Interviewer: The target is the Holliday junction branch migration complex subunit RuvA, from the Microgenomates group.

Target sequence: MIGLLNGKVAYYNSVYLLLDVGGVGYKVIISQGVQKNLKNIGQSLFLHIYTHVREDLLELYGFLHRDDLELFEMLLSVSGVGPKTAMSIFSKGQSKDIVTAIASADTDFFTAVPRLGRKNAQKIIIELKNKVGGSKDIDLKGLDDKESQEILSALKTFGFTTGEIKESLKSITDKNISTDKKIKLALQFLGK

Starting minibinder: MSLEELVEKAYAFAGGDVEFTKLIVRTTLRVQYRYMRAMFGPGNADEMEEADYREALRILRRLQ

Predicted complex (target, then binder):
């Protein structure tokens, strides 16, 4: 199997590139993220490679970073997720965006990917959530007032988990302060 | 959410307050890279987080 390639870009389009390694042109399937890093024919490029082999098929999938390849392999471990579907996920966001979507149970991030249905999106989240160390979802007990719900709703839009936000709000000892101050204190807690 | 989207959203949420925008962006990136460290180990996550924050500040200048 091929685990990495280091060579010069001989050709590229939106789907793949040809990497010239010592006079051998390797066809490597790439994401939009990789494609956007390509500037010129002849540029030097190092790629981490996933080799996909079947009885009548050999395909190479290329990534700029080791973490991207590791995440790709984790996605492939999910039943119903094949290499082309997993590459489509990488065209929707970088690894940090994908990992954040798993941590926050953002099903809509995954259902926006072509060929990826809600069942498979939920499987990805359920099977990989333990690896990101995210907080368990907890009820809003003790945080059911209107202001707390408004802060929770607002901060969720930035990708924080419900459990993280609840923990940050409970850390505020002075309840007699403005909503803006509560949000700033919650953010400071989240960023420590 | 892309870095541009994050900065624009944070800026709108903060009502154009630059320091509040920076707090939202810095915190969001720190938590994102905390998840990355949890999944993949430390690697070069510190460098990537700082590079993303530096680029976010460049985007923020364009909104002002």
């Amino acid at each position: 199997m091929i685990g990495l390639l280091n060579g010069k870009v001989a050709y590229y389009n939106s789907v793949y590139l040809l990497l010239d390694v010592g006079g051998v042109g390797y066809k490597v399937i790439i994401s939009q993220g990789v494609q956007k890093n390509l500037k010129n024919i002849g540029q030097s490029l190092f790629l981490h490679i996933y080799t996909h082999v079947r009885e009548d098929l050999l395909e190479l999938y290329g990534f700029l970073h080791r973490d991207d390849l590791e995440l790709f392999e984790m996605l492939l471990s999910v039943s119903g997720v094949g290499p082309k579907t997993a590459m489509s996920i990488f065209s929707k966001g970088q690894s940090k965006d994908i990992v954040t979507a798993i941590a926050s149970a953002d099903t809509d991030f995954f259902t926006a990917v072509p060929r990826l249905g809600r069942k498979n999106a939920q499987k990805i989240i359920i099977e990989l959530k333990n690896k990101v160390g995210g907080s368990k979802d907890i009820d809003l007990k003790g945080l059911d007032d209107k202001e707390s719900q408004e802060i929770l709703s607002a901060l969720k839009t930035f990708g924080f988990t419900t459990g993280e936000i609840k923990e940050s709000l409970k850390s505020i000892t002075d309840k007699n302060i403005s909503t803006d101050k509560k949000i700033k204190l919650a953010l400071q807690f989240l960023g420590k | 959410m892309s870095l541009e989207e994050l900065v624009e959203k944070a800026y709108a949420f903060a009502g154009g307050d630059v320091e509040f925008t920076k707090l939202i962006v810095r915190t969001t990136l720190r938590v994102q890279y905390r998840y990355m460290r949890a999944m993949f180990g430390p690697g070069n996550a510190d460098e990537m987080e700082e590079a993303d924050y530096r680029e976010a500040l460049r985007i923020l200048r364009r909104l002002q």

Designer: Every structure and every change in binding here is a computer prediction, not a measurement.

Interviewer: What does T27V do in the first round?

Designer: Predicted binding is essentially unchanged, so the starting design remains the parent, the best so far. In the binder's second helix, Thr27 lies against target Phe160, Leu187 and Leu190 and hydrogen bonds to the Leu187 backbone. Valine gives up that bond but keeps the packing and adds Gly191, apparently an even trade in such nonpolar surroundings.

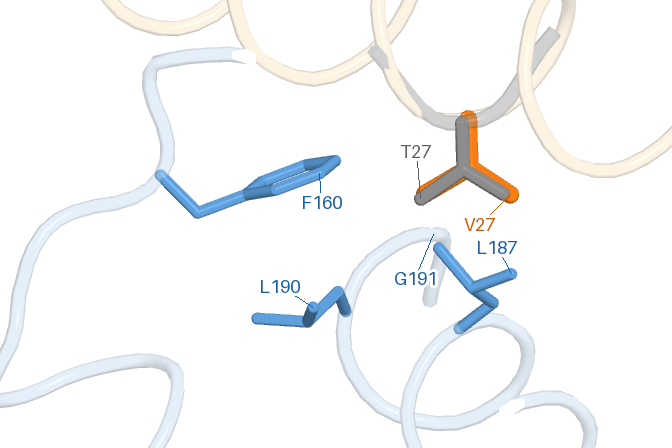
T27V beside target Phe160, Leu187, Leu190 and Gly191, with the old side chain gray, the new one orange and the target blue. Each close-up shows one of several predicted models, with close polar atoms joined by dashes; the description keeps to bonds found in a majority of the models.

Interviewer: What if T27V comes with F13A, R34Q and M36W?

Designer: That is a far poorer predicted binder. Shrinking Phe13, in the first helix, loses target Ala154 and Ile183. Gln34 lacks arginine's hydrogen bonds to the backbone of target Leu190 and Lys192, and Trp36 trades target Val99 for Asp67. T27V is neutral alone, so suspicion falls on the others, though their effects can't be separated.

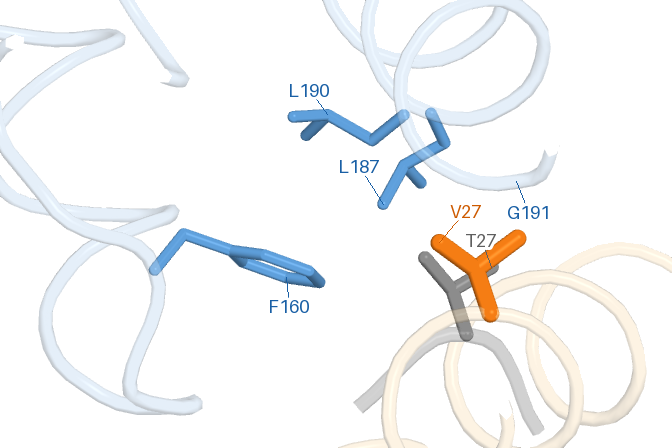
T27V with target Phe160, Leu187, Leu190 and Gly191.

Interviewer: How does I24N fare?

Designer: It is predicted to be tolerated, without a gain. Ile24, in the second helix, rests on target Phe158. Asparagine keeps that contact despite being polar, and also reaches Leu187.

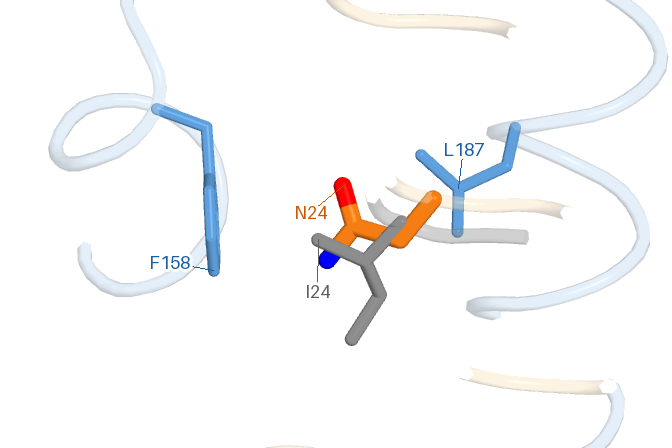
I24N near target Phe158 and Leu187.

Interviewer: And I24T?

Designer: It too is level with the parent by the score, so isoleucine stays. Threonine still meets target Phe158. Together these substitutions suggest that the position doesn't need a large hydrophobic side chain.

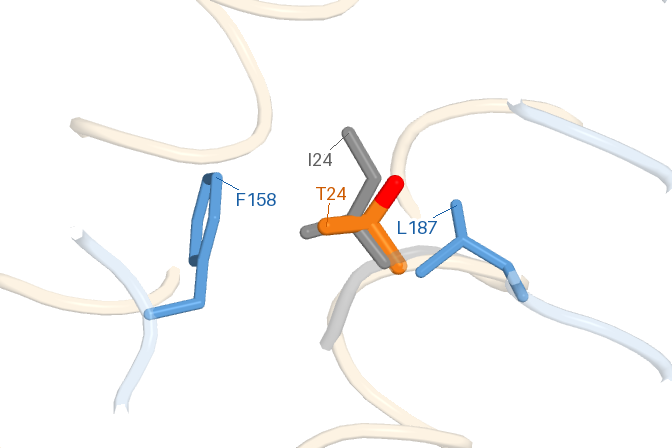
I24T near target Phe158 and Leu187.

Interviewer: What about L6V, V31E, A38L and M48K together?

Designer: They are predicted to be very damaging, and no reliable bound arrangement emerges. In the parent, Leu6 touches target Phe158, Val31 sits on Phe160 and Leu190, Ala38 meets Val132, and Met48 grazes Asp67. Putting charged glutamate on a nonpolar patch is a plausible cause, but it isn't tested alone.

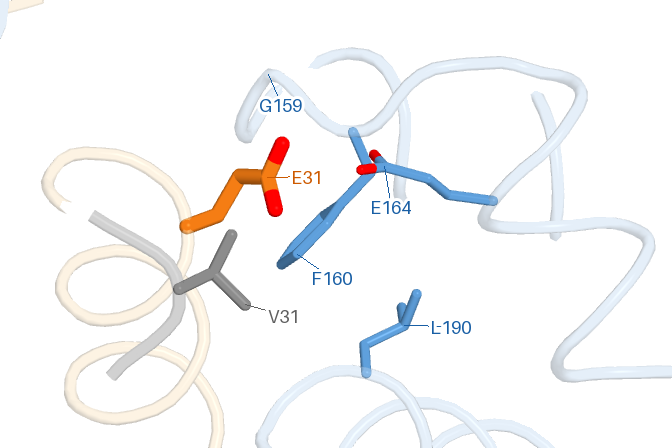
V31E with target Gly159, Phe160, Glu164 and Leu190.

Interviewer: What happens with A10L by itself?

Designer: It is predicted to diminish binding sharply. Ala10, in the first helix, only brushes target Phe158, and with leucine the binder can't be placed with confidence. The larger side chain may crowd that ring or the binder's own helices.

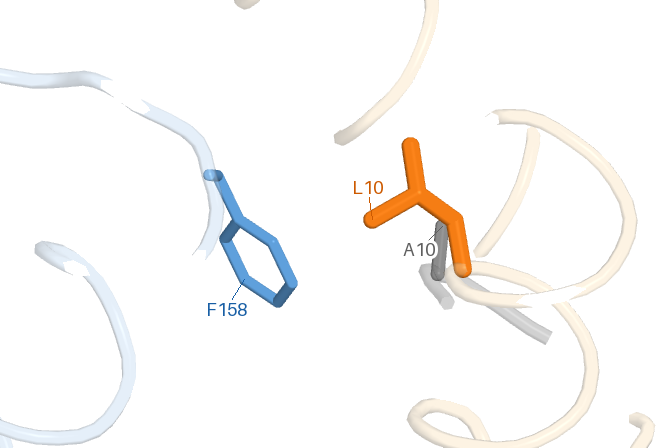
A10L beside target Phe158.

Interviewer: And V31A alone?

Designer: It is predicted to destabilize the complex severely, again leaving no trustworthy pose. Alanine lacks the methyl branches that Val31 sets against target Phe160 and Leu190. My inference is that this patch needs a hydrophobic side chain big enough to cover it.

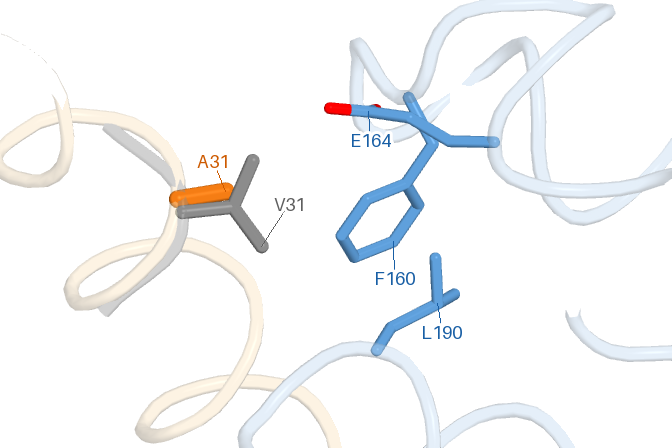
V31A laid onto the parent's pose, with target Phe160, Glu164 and Leu190.

Interviewer: How does F20L compare?

Designer: Predicted binding hardly moves, and the parent stands. Phe20, early in the second helix, leans on target Ile183 and Lys184, while leucine retains only Lys184. The aromatic ring seems dispensable here.

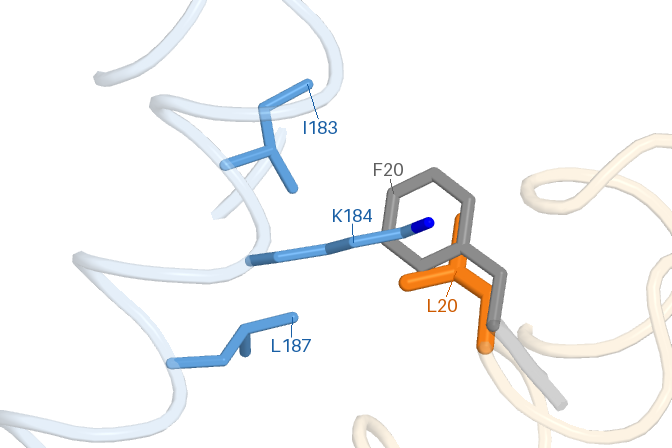
F20L with target Ile183, Lys184 and Leu187.

Interviewer: What comes of L6M, K9R, M36S and F40Y?

Designer: The combination is inferior by the score, and the binder shifts. Met6 only skims target Phe158, though Arg9 preserves lysine's hydrogen bond to the Thr157 backbone. Ser36 lets go of target Ser95, Lys96 and Val99. Tyr40 leaves phenylalanine's patch around target Leu71 and Met74, and just grazes Lys84. Lost packing may explain the decline, but no single substitution can be blamed.

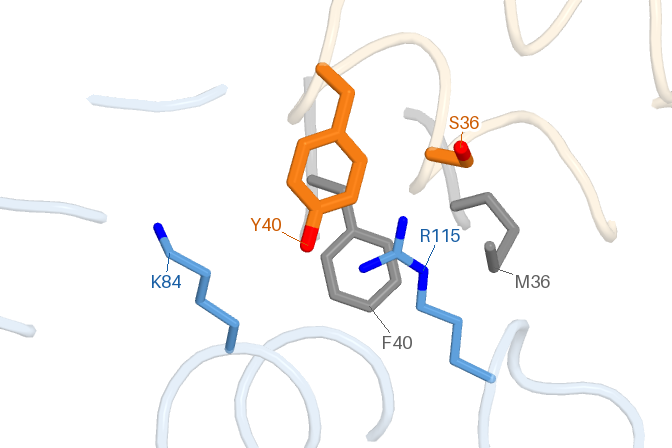
F40Y and M36S with target Lys84 and Arg115, the old binder laid onto the new pose.

Interviewer: What does A12V do?

Designer: It is predicted to boost binding, and this design becomes the parent. Neither alanine nor valine at this first-helix position touches the target consistently in this round, so the contacts don't explain the gain.

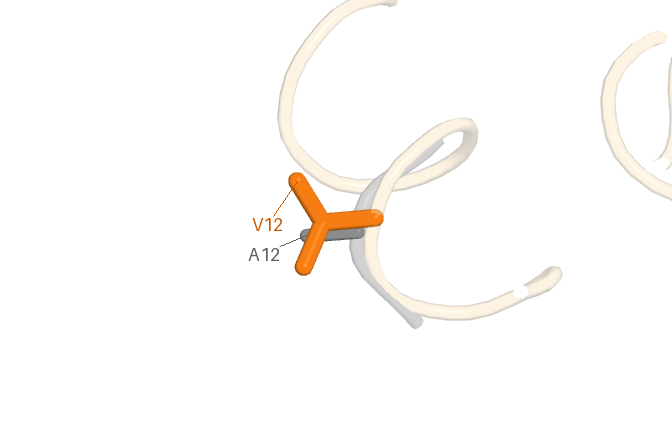
A12V, with no target residue close enough to draw.

Interviewer: On that parent, what about K9Q, L23E, Q32S and A38V?

Designer: They make a much poorer predicted binder, with no dependable pose. In the parent, Lys9 hydrogen bonds to target Thr157, Leu23 lies along Lys184, Leu187 and Gln188, Gln32 meets Lys96, and Ala38 touches Val132. Glutamate could pair with Lys184, but burying it against Leu187 might cost more. With everything changed at once, that remains a guess.

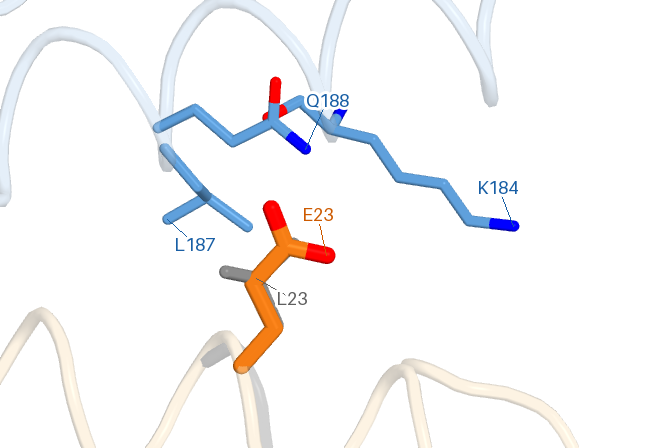
L23E laid onto the parent's pose, with target Lys184, Leu187 and Gln188.

Interviewer: And F13L, T27V, Q32R and Y35R?

Designer: That set is predicted to be advantageous, and all of it passes into the new parent. Tyr35, in the second helix, packs against target Thr100 and Ala103 and hydrogen bonds to Glu164. Arginine instead forms a salt bridge with Glu164 and a hydrogen bond to the Gly159 backbone. Leu13 keeps target Ala154 and Phe158 but not Ile183, Val27 adds Gly191, and Arg32 leaves Lys96. Binder Lys9 also releases target Thr157. The charge pairing is an attractive explanation, but the credit belongs to the whole set.

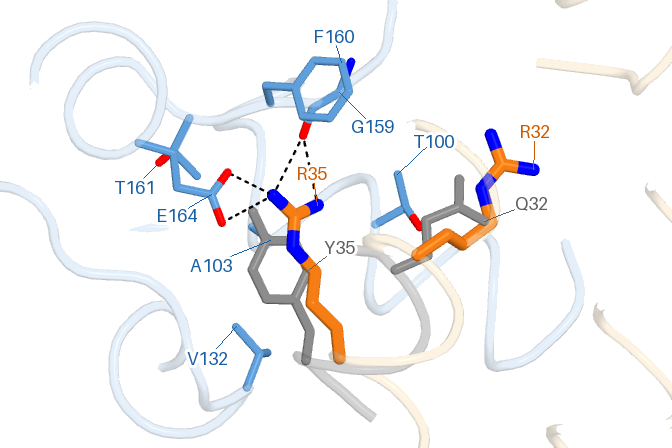
Y35R and Q32R with target Thr100, Ala103, Val132, Gly159, Phe160, Thr161 and Glu164.

Interviewer: What is the effect of L6I?

Designer: It is predicted to be neutral, so leucine stays. Leu6, in the first helix, lies against target Phe158, which isoleucine scarcely reaches. That contact probably contributes little.

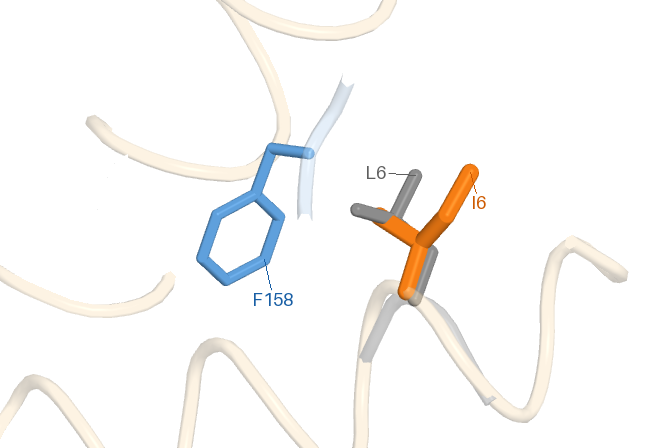
L6I near target Phe158, the old binder laid onto the new pose.

Interviewer: How about F20W?

Designer: It is far inferior by the score. Tryptophan keeps target Ile183 and Lys184 and exchanges Asp180 for Leu187, but the binder moves. Its Arg30 loses target Gly191, and new contacts with target Gln122, Ile126 and Glu127 evidently don't compensate. Since leucine is tolerated here in the starting design, excess bulk is the likely problem.

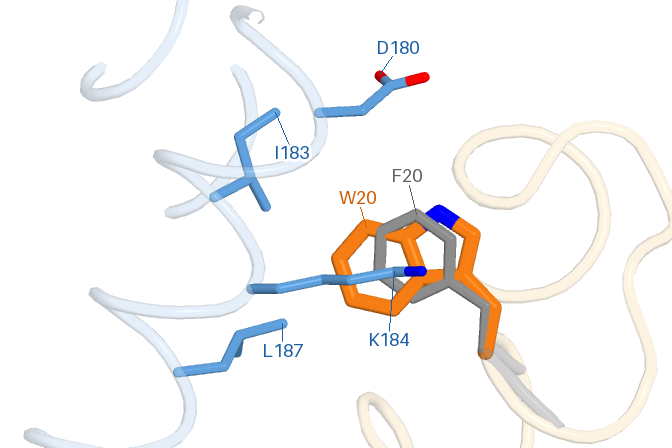
F20W with target Asp180, Ile183, Lys184 and Leu187, the old binder laid onto the new pose.

Interviewer: And R34H?

Designer: It is predicted to diminish binding. From the second helix, Arg34 hydrogen bonds to the backbone of Leu190, Gly191 and Lys192 at the end of the target chain. Histidine makes no lasting contact. Arginine's reach and hydrogen bond donors seem well suited to those carbonyls, whereas histidine, like glutamine earlier, is shorter and mostly uncharged.

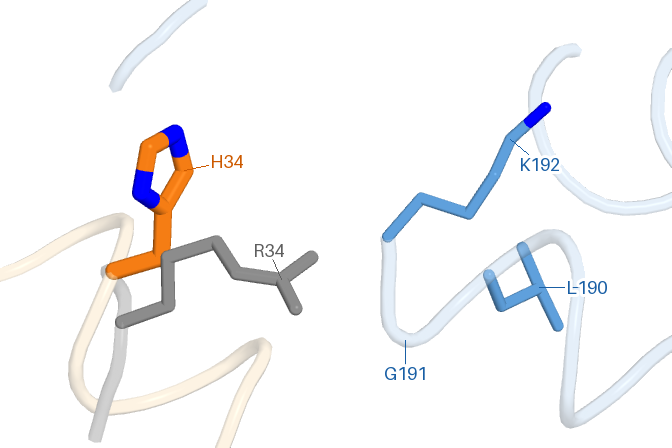
R34H with target Leu190, Gly191 and Lys192.

Interviewer: What do L6Q, A10L, L13I and V27L do together?

Designer: They are predicted to destabilize the complex badly, and no convincing pose is found. The parent's Leu6, Ala10 and Leu13 all touch target Phe158, while Val27 nestles among Phe160, Leu187, Leu190 and Gly191. A10L is very damaging alone in the starting design and may suffice here, so this says little about the others.

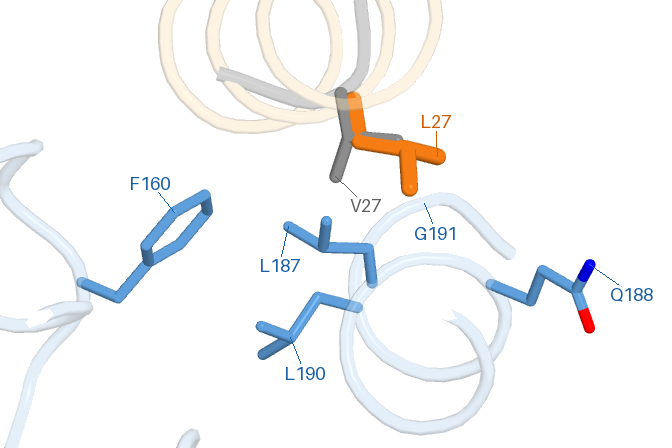
V27L laid onto the parent's pose, with target Phe160, Leu187, Gln188, Leu190 and Gly191.

Interviewer: What about R32Q, restoring the original residue?

Designer: It gives a poorer predicted binder, so arginine stays. Arg32, in the second helix, has no persistent partner, whereas glutamine packs against target Lys96 and hydrogen bonds to it. Binder Arg35 also picks up target Val99 and Thr100, while binder Thr28 loses Phe158. The contacts offer no clear explanation, and gaining them doesn't guarantee a better prediction.

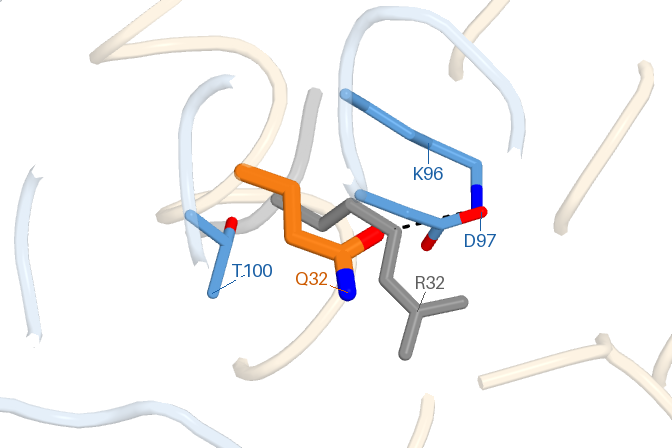
R32Q with target Lys96, Asp97 and Thr100.

Interviewer: And M36R?

Designer: It is superior by the score and is carried forward. In this parent, Met36 in the second helix no longer holds onto the target, and arginine doesn't either. Replacing an exposed hydrophobic side chain with a charged one may help, but no new contact accounts for it.

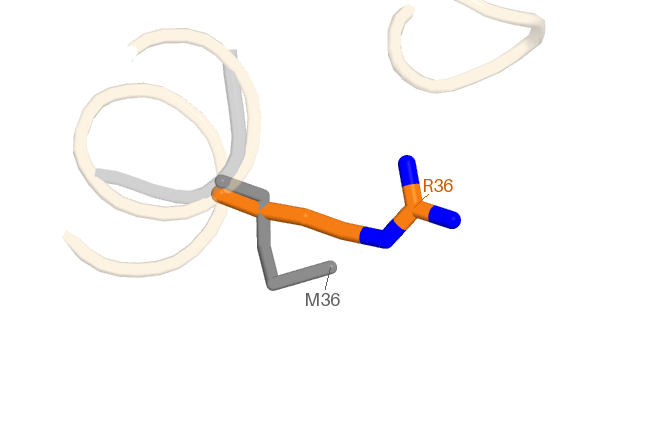
M36R, the old binder laid onto the new pose, with no target residue close enough to draw.

Interviewer: Which design comes out best overall?

Designer: The one carrying A12V, F13L, T27V, Q32R, Y35R and M36R. It is a far better predicted binder than the start, with a confidently modelled interface.

Final sequence: MSLEELVEKAYVLAGGDVEFTKLIVRVTLRVRYRRRRAMFGPGNADEMEEADYREALRILRRLQ

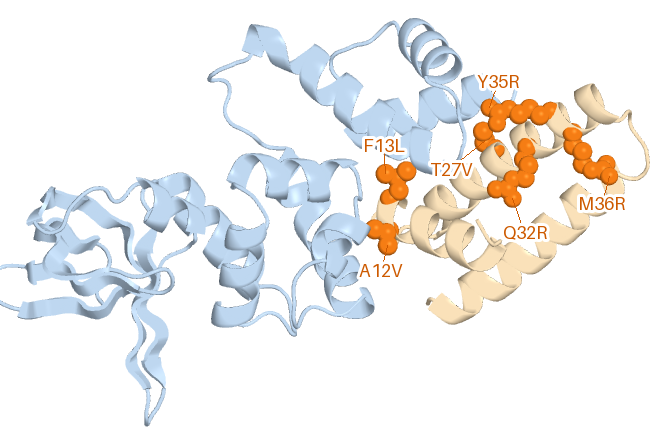
The final complex, with the target pale blue, the binder pale orange and the side chains that differ from the start as orange spheres.

Interviewer: So what does this target want from a binder?

Designer: The predictions favor nonpolar cover for target Phe158, Phe160, Leu187 and Leu190. The binder supplies small Ala10 and hydrophobic Leu13 at Phe158, Leu23 at Leu187, Val27 among Phe160, Leu187 and Leu190, and Val31 on Phe160. Position 20 accepts phenylalanine or leucine, position 24 allows small polar residues, and position 27 also takes threonine.

Around that core, they favor arginine at binder position 34 for the target's terminal backbone, and the best design has Arg35 paired with target Glu164. Valine at 12 and arginine at 32 and 36 are preferred for less clear reasons. In the final model, binder Val12 does reach target Gln122 and Ile125, Tyr11 meets Ile126, and Glu8 pairs with Arg118, while the starting contacts around target Leu71 and Val99 are gone.

The predictions argue against enlarging the binder's Ala10, putting tryptophan at 20, shrinking Val31 or replacing Arg34 with a shorter side chain.